# Mutating a nanobody against a MarR family regulator from Devosia

The surface covered by this nanobody is mostly helical, with aromatic and aliphatic side chains set among charged and polar ones. It belongs to a MarR family winged helix-turn-helix transcriptional regulator from Devosia. All structures and outcomes described here were computed, and no affinity was measured.

Target sequence: MDQQDTQTLDCKPTSGIADVAPISKLIFSVTKQMRRVFEQQARLQDMTLPQWRALGQLVQSNGLSQAALSALIETDQMTTSKILRLLETRGLIERLPDPADSRAKIVRATPPVTAMVEAMKAVAGELHETMLEGISEADRQVLVRSLNKIFDNLTSQSDRQKDADK

Starting nanobody: QVQLQESGGGLVQAGGSLRLSCAASGRLFRIFSMGWYRQAPGKERELVATILPNGRAIYADSVRGRFTIARDNAKNTVYLQMNSLNPEDTAVYYCNAQLNPDFFFPGDNYWGQGTQVTVSS

Structure prediction before any mutation:
């Protein structure tokens, strides 16, 4: 009766990684679907998502040094500089002397960016409404609470690593 | 909407220390970048420090090594420990919460009402 040892993985799916880890697979898959929507919208405006991230950060912060922007969008300085040159060519940013430090410059979004940000906010709003259709308020609250706990569990793992390195 | 309430400002002598606190409302605190900006009279508001959701802290060059930012997600609170204060640190300090733009959103931005820090010679 040796046939059962070689044949049964696909024919007997009683438990496996999917049963134990469906939450992490779904989180990844949902994030990937959301990313596709925003990538398509950005391409209609001849922009990449990193370019959008930089613009959004500049609008929120009302100007930043390039070094601060690079750190906040988690992108190296060379790549950040390339992004900024492309945005400047389109008139979407300007560079100004930093009044607090004459050796430094700040980068600021220009006024036309307001309409572009509002368009992207509208896309985000429509996606949010669509993805939550059919989910009750009670279930939404459970979802938020559970995702917060997952975040905290992952943050605790990182904090233990930092404490161990000290 | 997120509401932010600062505390801990005041008058301190040069070389002294202060600790600012900012309590935030809402259930999304842990995914915001929390930070402090300051504005001295006649100057524009400038970044002092921010702490990302993953715990990475970013400091202005003028405060690096003297200030420490930390967050407590269980209490929805961010702290700024300010050591070795000098008169140039005198400003109104504003708590800030940003949902940093990612590939999905342009982000959100919220401000506190500010707390005065005055460093005397």
């Amino acid at each position: 009766m040796d046939q059962q040892d070689t044949q049964t993985l696909d024919c007997k799916p009683t438990s496996g990684i999917a049963d134990v880890a469906p939450i992490s697979k779904l989180i990844f898959s949902v994030t990937k679907q959301m990313r596709r929507v925003f990538e398509q919208q950005a391409r209609l405006q001849d922009m990449t998502l990193p370019q959008w991230r930089a613009l959004g950060q500049l609008v929120q912060s009302n100007g930043l040094s390039q070094a601060a922007l690079s750190a906040l969008i988690e992108t190296d300085q060379m790549t950040t500089s390339k992004i900024l040159r492309l945005l400047e060519t389109r008139g979407l940013i300007e560079r100004l002397p930093d009044p607090a430090d004459s050796r430094a410059k700040i980068v600021r979004a220009t006024p036309p960016v307001t309409a572009m940000v509002e368009a992207m906010k509208a896309v985000a709003g429509e996606l949010h409404e669509t993805m939550l259709e059919g989910i009750s308020e009670a279930d939404r609250q459970v979802l938020v609470r559970s995702l917060n706990k997952i975040f905290d569990n992952l943050t605790s793992q990182s904090d233990r690593q930092k404490d161990a390195d000290k | 909407q997120v509401q932010l309430q600062e505390s801990g400002g005041g008058l301190v002598q040069a070389g002294g220390s202060l600790r600012l606190s900012c309590a935030a409302s809402g259930r999304l605190f842990r995914i915001f970048s929390m930070g402090w900006y300051r504005q001295a009279p006649g100057k524009e508001r400038e970044l002092v420090a921010t702490i990302l959701p993953n715990g990475r802290a970013i400091y202005a060059d003028s405060v690096r090594g003297r200030f420490t930012i930390a967050r407590d997600n269980a209490k929805n609170t961010v702290y700024l420990q300010m050591n070795s204060l000098n008169p140039e640190d005198t400003a109104v300090y504003y708590c800030n919460a940003q949902l940093n733009p990612d590939f999905f959103f342009p982000g959100d931005n919220y401000w506190g009402q500010g707390t005065q820090v005055t460093v005397s010679s």

Residues are numbered sequentially along each chain, not by an antibody scheme. All mutations were in the binder, and each variant was made from, and compared with, the running best, initially the starting nanobody.

1. N100H+P106F changed two CDR3 residues: N100 grazed target Q57 and L72, and P106 packed against target V117, M120 and K121. Predicted binding was unchanged, and the variant was set aside. H100 hydrogen-bonded to Q57, and F106 added target W52 to the proline's partners. The binder's D108 and N109 lost hydrogen bonds to target Q60, perhaps offsetting these gains.

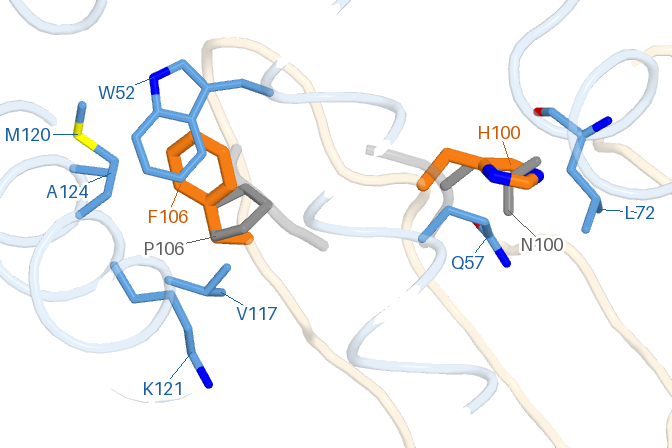
N100H+P106F with target W52, Q57, V117, M120 and K121; in close-ups, old side chains are gray, new ones orange and target residues blue. Throughout, dashed lines are the polar contacts of just the one model drawn; a bond that most other predictions lack is treated as absent in the text.

2. In R27K+P53Q, the CDR1 arginine had rested on target V144, near the like charge of R145, with a backbone hydrogen bond to N148. The CDR2 proline had brushed target F151. The pair was predicted to be neutral and was not kept. K27 only grazed N148 and Q53 only grazed F151, suggesting that the arginine's contacts contributed little.

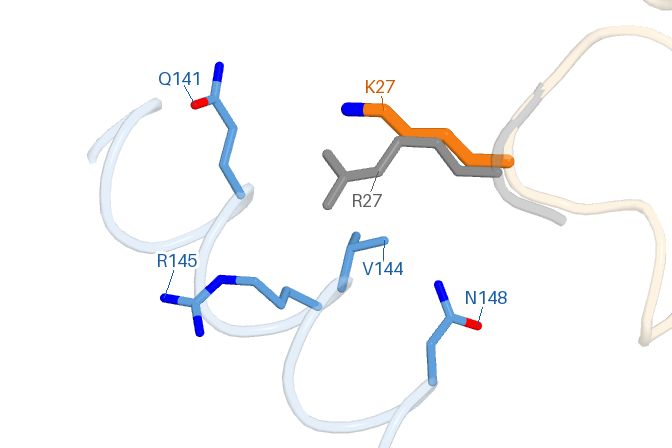
R27K with target V144, R145 and N148.

3. R27L+I58F replaced the same arginine and a CDR2 isoleucine that lay against target A71 and L72. Predicted binding stayed level, so the running best stood. L27 made no stable contact, again suggesting a dispensable position. F58 covered target A67, A68 and A71, apparently trading one nonpolar contact for another.

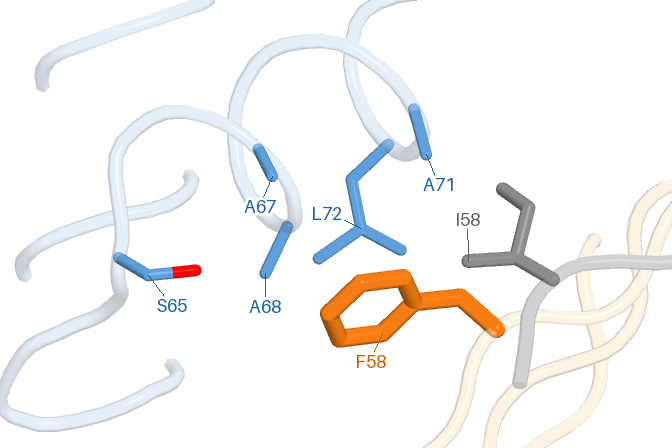
I58F with target A67, A68, A71 and L72.

4. F103V+P106D removed a CDR3 ring from target R35 and L49, and the proline from V117, M120 and K121. This too was predicted to be neutral and was dropped. V103 retained only R35, and D106 had no lasting partner. New framework contacts, binder Y37 with target Q60 and binder E44 with target N62, may have compensated.

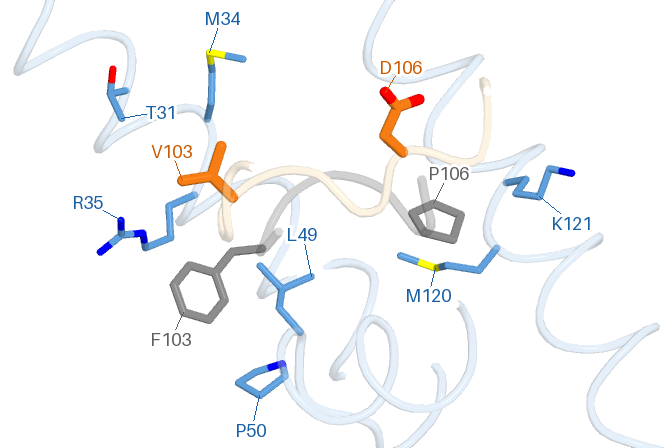
F103V+P106D with target R35, L49, M120 and K121.

5. P106F+D108F replaced that proline and a CDR3 aspartate whose backbone hydrogen-bonded to target Q60. Predicted binding was improved, and this became the running best. F106 packed against target W52, R53, G56, V117 and M120, and F108 against A124 and H128, while the backbone of binder F104 bonded to H128. The rings plausibly buried more nonpolar helical surface. P106F had brought no gain alongside N100H, which points to D108F or the combination, though neither mutation was tested alone.

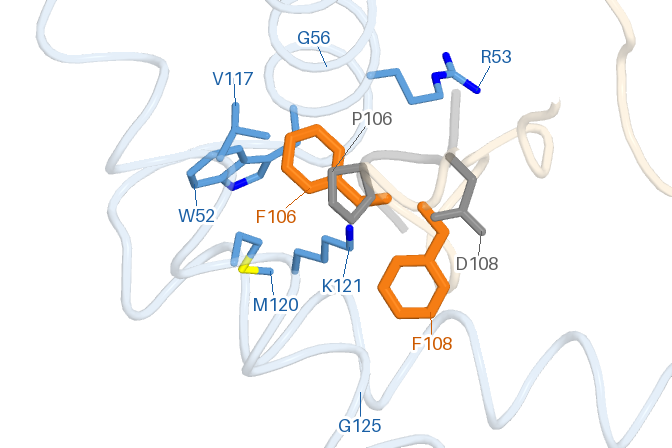
P106F+D108F with target W52, R53, G56, V117 and M120.

6. N54L+P101W altered a CDR2 asparagine with no stable contact and a CDR3 proline that now only skimmed target R53. The pair was predicted to be deleterious and was discarded. L54 remained without a partner, while W101 reached target M34. The contacts do not explain the decline, though replacing proline with a bulky ring may have disturbed the loop.

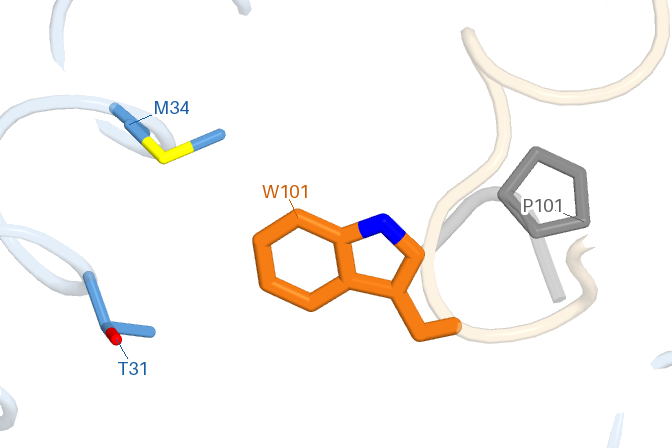
P101W with target T31 and M34, the old binder overlaid on the new pose.

7. F104Y+F105I changed neighboring CDR3 rings. F104 had packed against target M34 and F38 besides its backbone bond to H128, and F105 had rested on H128. Predicted binding was reduced, and the variant was rejected. Y104 lay against F38 and target L49, which binder F103 lost, while I105 scarcely reached H128. Weaker packing on the histidine or rearrangement around the tyrosine could have been responsible.

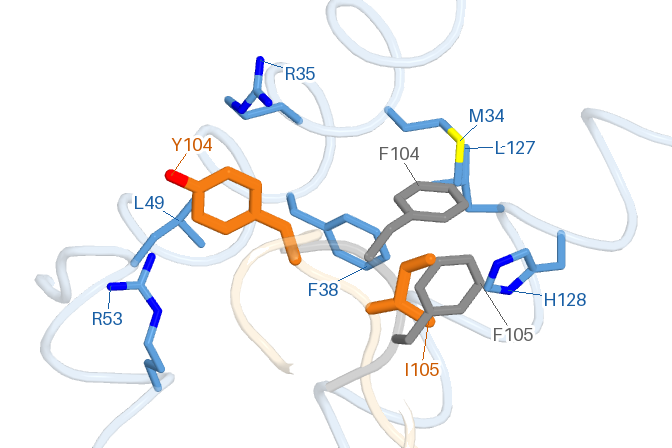
F104Y+F105I with target M34, F38, L49 and H128.

8. F103M+F104Q took F103 from target R35, F38 and L49, and F104 from M34, F38 and H128. It left predicted binding unchanged and was not adopted. M103 packed against target T31, M34 and R35. Q104 touched F38 and hydrogen-bonded to H128, and binder F105 also reached F38. Neither position seemed to require a ring while this patch stayed covered.

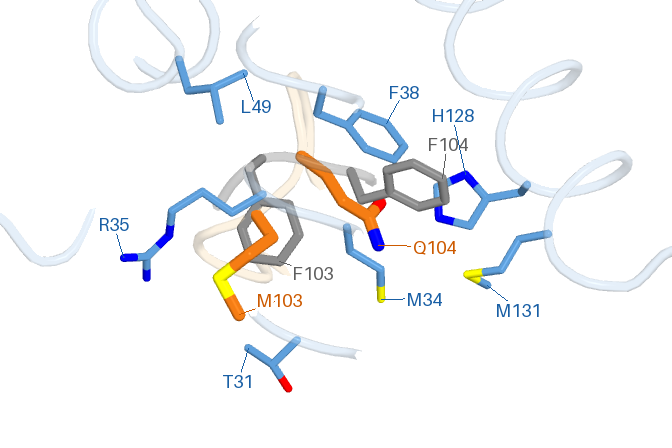
F103M+F104Q with target T31, M34, R35, F38 and H128.

9. I58E+F108L replaced the isoleucine on target A71 and L72 and the ring on target A124 and H128. Predicted binding was sharply reduced, and neither mutation was kept. E58 held only A71, L108 just brushed target Q60, and binder F104 lost its bond to H128. A carboxylate on a nonpolar patch is costly to desolvate, a plausible cause, but the lost ring may have shared the blame.

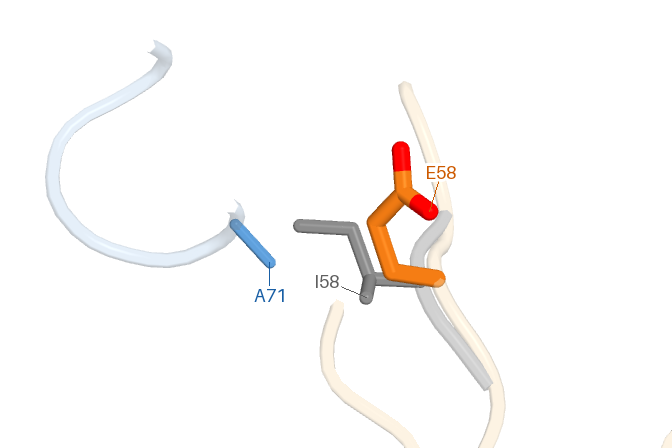
I58E with target A71, the old binder overlaid on the new pose.

10. G55F+D102Y placed rings at a CDR2 glycine with no stable contact and a CDR3 aspartate that grazed target R35 and R53. The variant was predicted to be deleterious and went no further. F55 met target T155 and Y102 met R53, but binder F103 left target L49 and F104 lost its H128 bond. Losing a flexible glycine, or an acid near two arginines, may have outweighed the added packing.

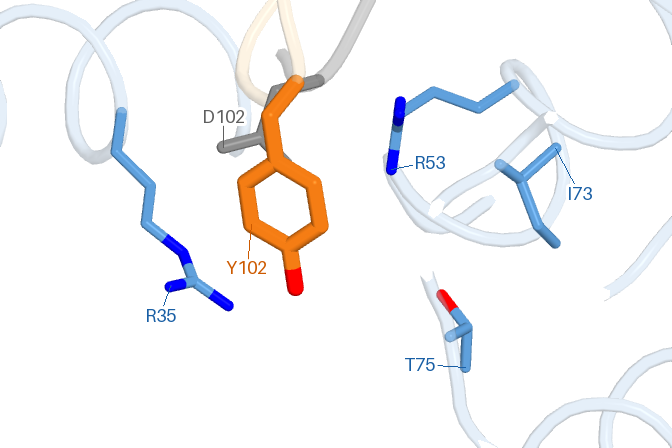
D102Y with target R35 and R53.

11. Q98T+F108K changed a CDR3 glutamine hydrogen-bonded to target Q57, together with the ring on A124 and H128. Predicted binding was reduced, leaving the running best in place. Both new residues made only glancing contact with target Q60, and the bond from binder F104 to H128 disappeared. Threonine was probably too short to reach Q57, and lysine did not replace the ring's packing.

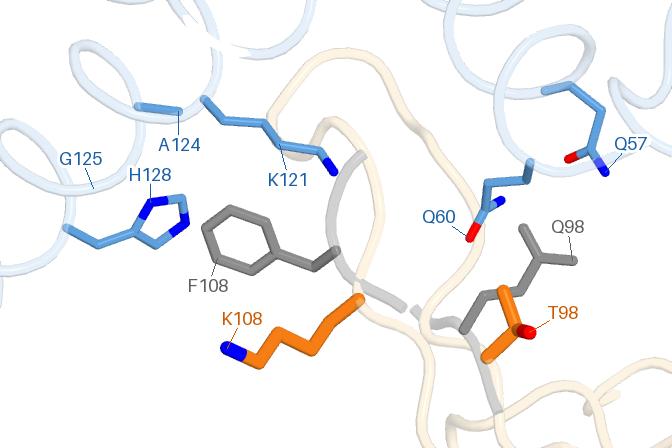
Q98T+F108K with target Q57, Q60, A124 and H128.

12. G107E+F108V replaced a CDR3 glycine that skimmed target K121 and, again, the ring on A124 and H128. The pair was predicted to be neutral and was not carried forward. V108 had no stable contact and the F104 bond to H128 was lost. However, E107 hydrogen-bonded to target Q57, binder I31 reached target F151, and binder F105 reached target F38. The ring at 108 therefore seemed replaceable when other contacts formed.

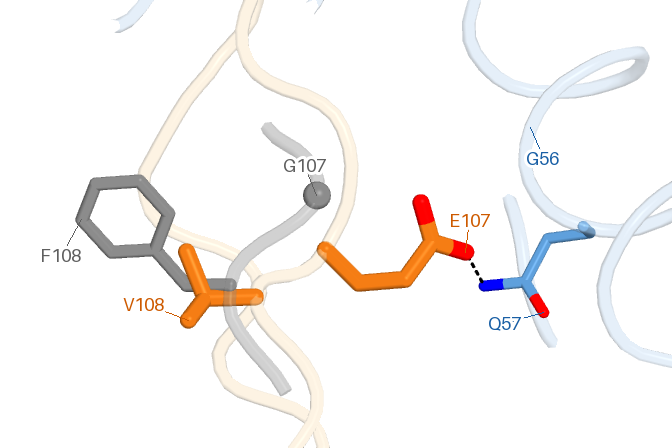
G107E+F108V with target G56 and Q57, the old binder overlaid on the new pose.

13. I58V+F104P shortened the side chain on target A71 and L72 and replaced the ring that contacted target M34, F38 and H128. This was predicted to be beneficial, and it became the running best. V58 kept both partners and added target A68, whereas P104 touched only F38. Valine may have fitted its patch more neatly, and proline may have stiffened CDR3 in a suitable shape, but their effects could not be separated.

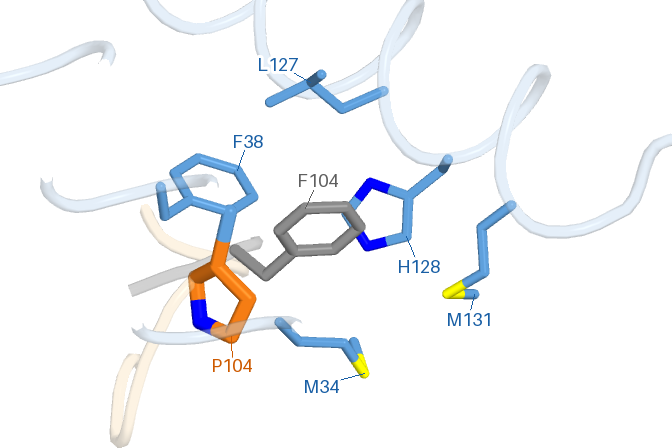
F104P with target M34, F38 and H128.

14. Q98E+N100G changed the glutamine, now hydrogen-bonded to target Q57 and Q60, and an asparagine by then lacking stable contacts. Predicted binding was unchanged, and the variant was set aside. E98 kept the Q60 bond, G100 had no partner, and binder D102 formed a salt bridge with target R53. Glutamate apparently preserved enough of glutamine's reach and polarity.

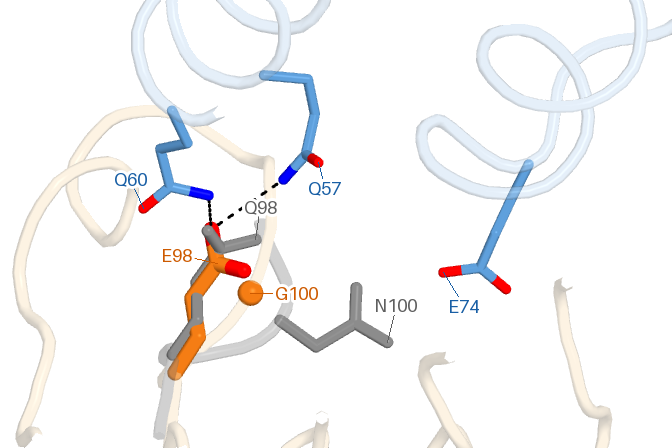
Q98E+N100G with target Q57, Q60 and E74.

15. I31T+R56K exchanged a CDR1 isoleucine without a stable contact and a CDR2 arginine lying on target A71. The running best was retained, as the pair was predicted to be neutral. T31 packed against target F151 while K56 largely withdrew from A71, so small gains and losses may have canceled.

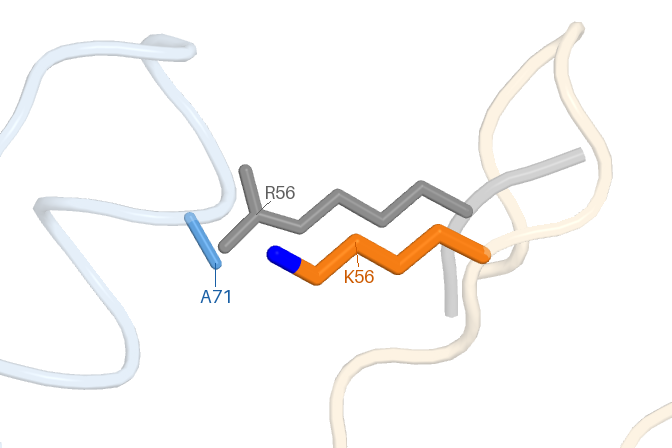
R56K with target A71.

16. A57E+N100G altered a CDR2 alanine and the CDR3 asparagine, neither in steady contact with the target. Predicted binding was again unchanged, and the variant was dropped. Neither new residue found a partner, consistent with both positions lying outside the main contact area.

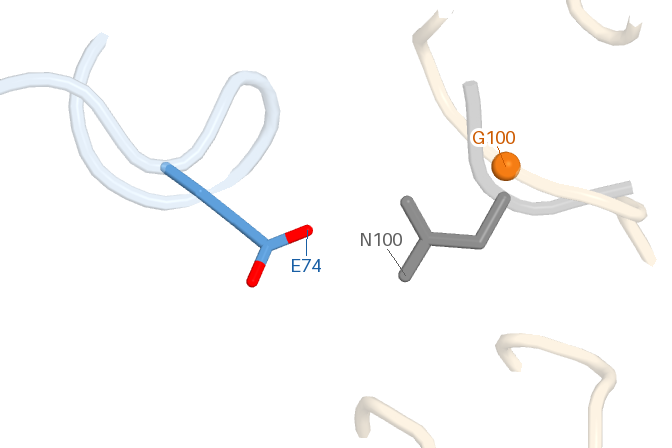
N100G with target E74.

17. L52V+F106K shortened a CDR2 leucine resting on target E74 and replaced the ring on target W52 and M120. The pair was predicted to be strongly deleterious and was rejected. V52 lost its contact, K106 only grazed target K121, and binder R30 stopped packing against target F151. Lysine probably suited the nonpolar patch and nearby positive charge poorly. Yet aspartate at 106 had been tolerated in an earlier background, so charge alone was no explanation, and L52V may have mattered too.

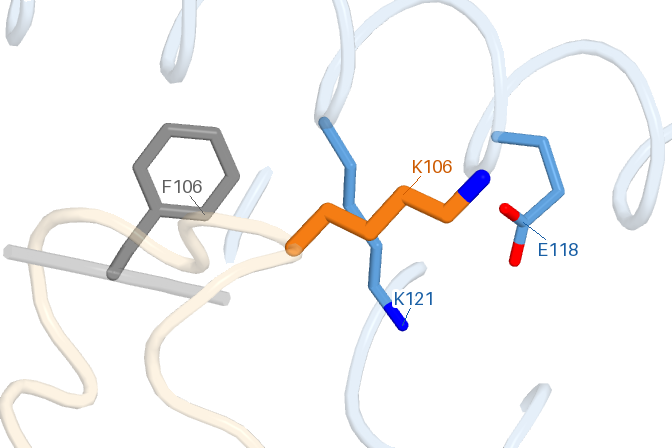
F106K with target E118 and K121, the old binder overlaid on the new pose.

The best design overall was variant 13, carrying I58V+F104P+P106F+D108F. Its predicted binding was greatly improved over the start, and its modelled interface was moderately confident.

Final nanobody: QVQLQESGGGLVQAGGSLRLSCAASGRLFRIFSMGWYRQAPGKERELVATILPNGRAVYADSVRGRFTIARDNAKNTVYLQMNSLNPEDTAVYYCNAQLNPDFPFFGFNYWGQGTQVTVSS

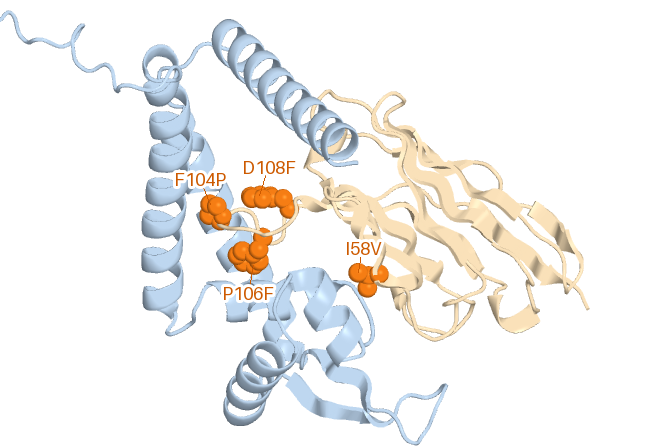
The final complex, with the target pale blue, the binder pale orange and side chains that differ from the start as orange spheres.

On this target, the predictions favored a largely nonpolar CDR3 spread across the helices. Binder F106 covered target W52 and M120, F108 covered A124 and G125, F105 met H128, and F103 met T31, R35 and L49. A compact proline at 104 sufficed against target F38, and position 103 tolerated smaller nonpolar residues. In CDR2, the preference was for a nonpolar residue at 58, best of all valine in its pairing with P104, on target A68, A71 and L72, with L52 retained against target E74.

Polar contacts bordered this packing. A long hydrogen-bonding side chain at binder 98 suited target Q57 and Q60, and the untested binder residues R30 and E44 formed salt bridges with target D152 and R108, respectively. Positions 27, 31, 57 and 100 appeared permissive. With the caution that every mutation came in a pair, the predictions argued most against glutamate at 58, lysine at 106 and shortening L52. They also discouraged threonine at 98, F104Y+F105I, bulky rings at 55, 101 or 102, and removing the ring at 108 without compensating contacts.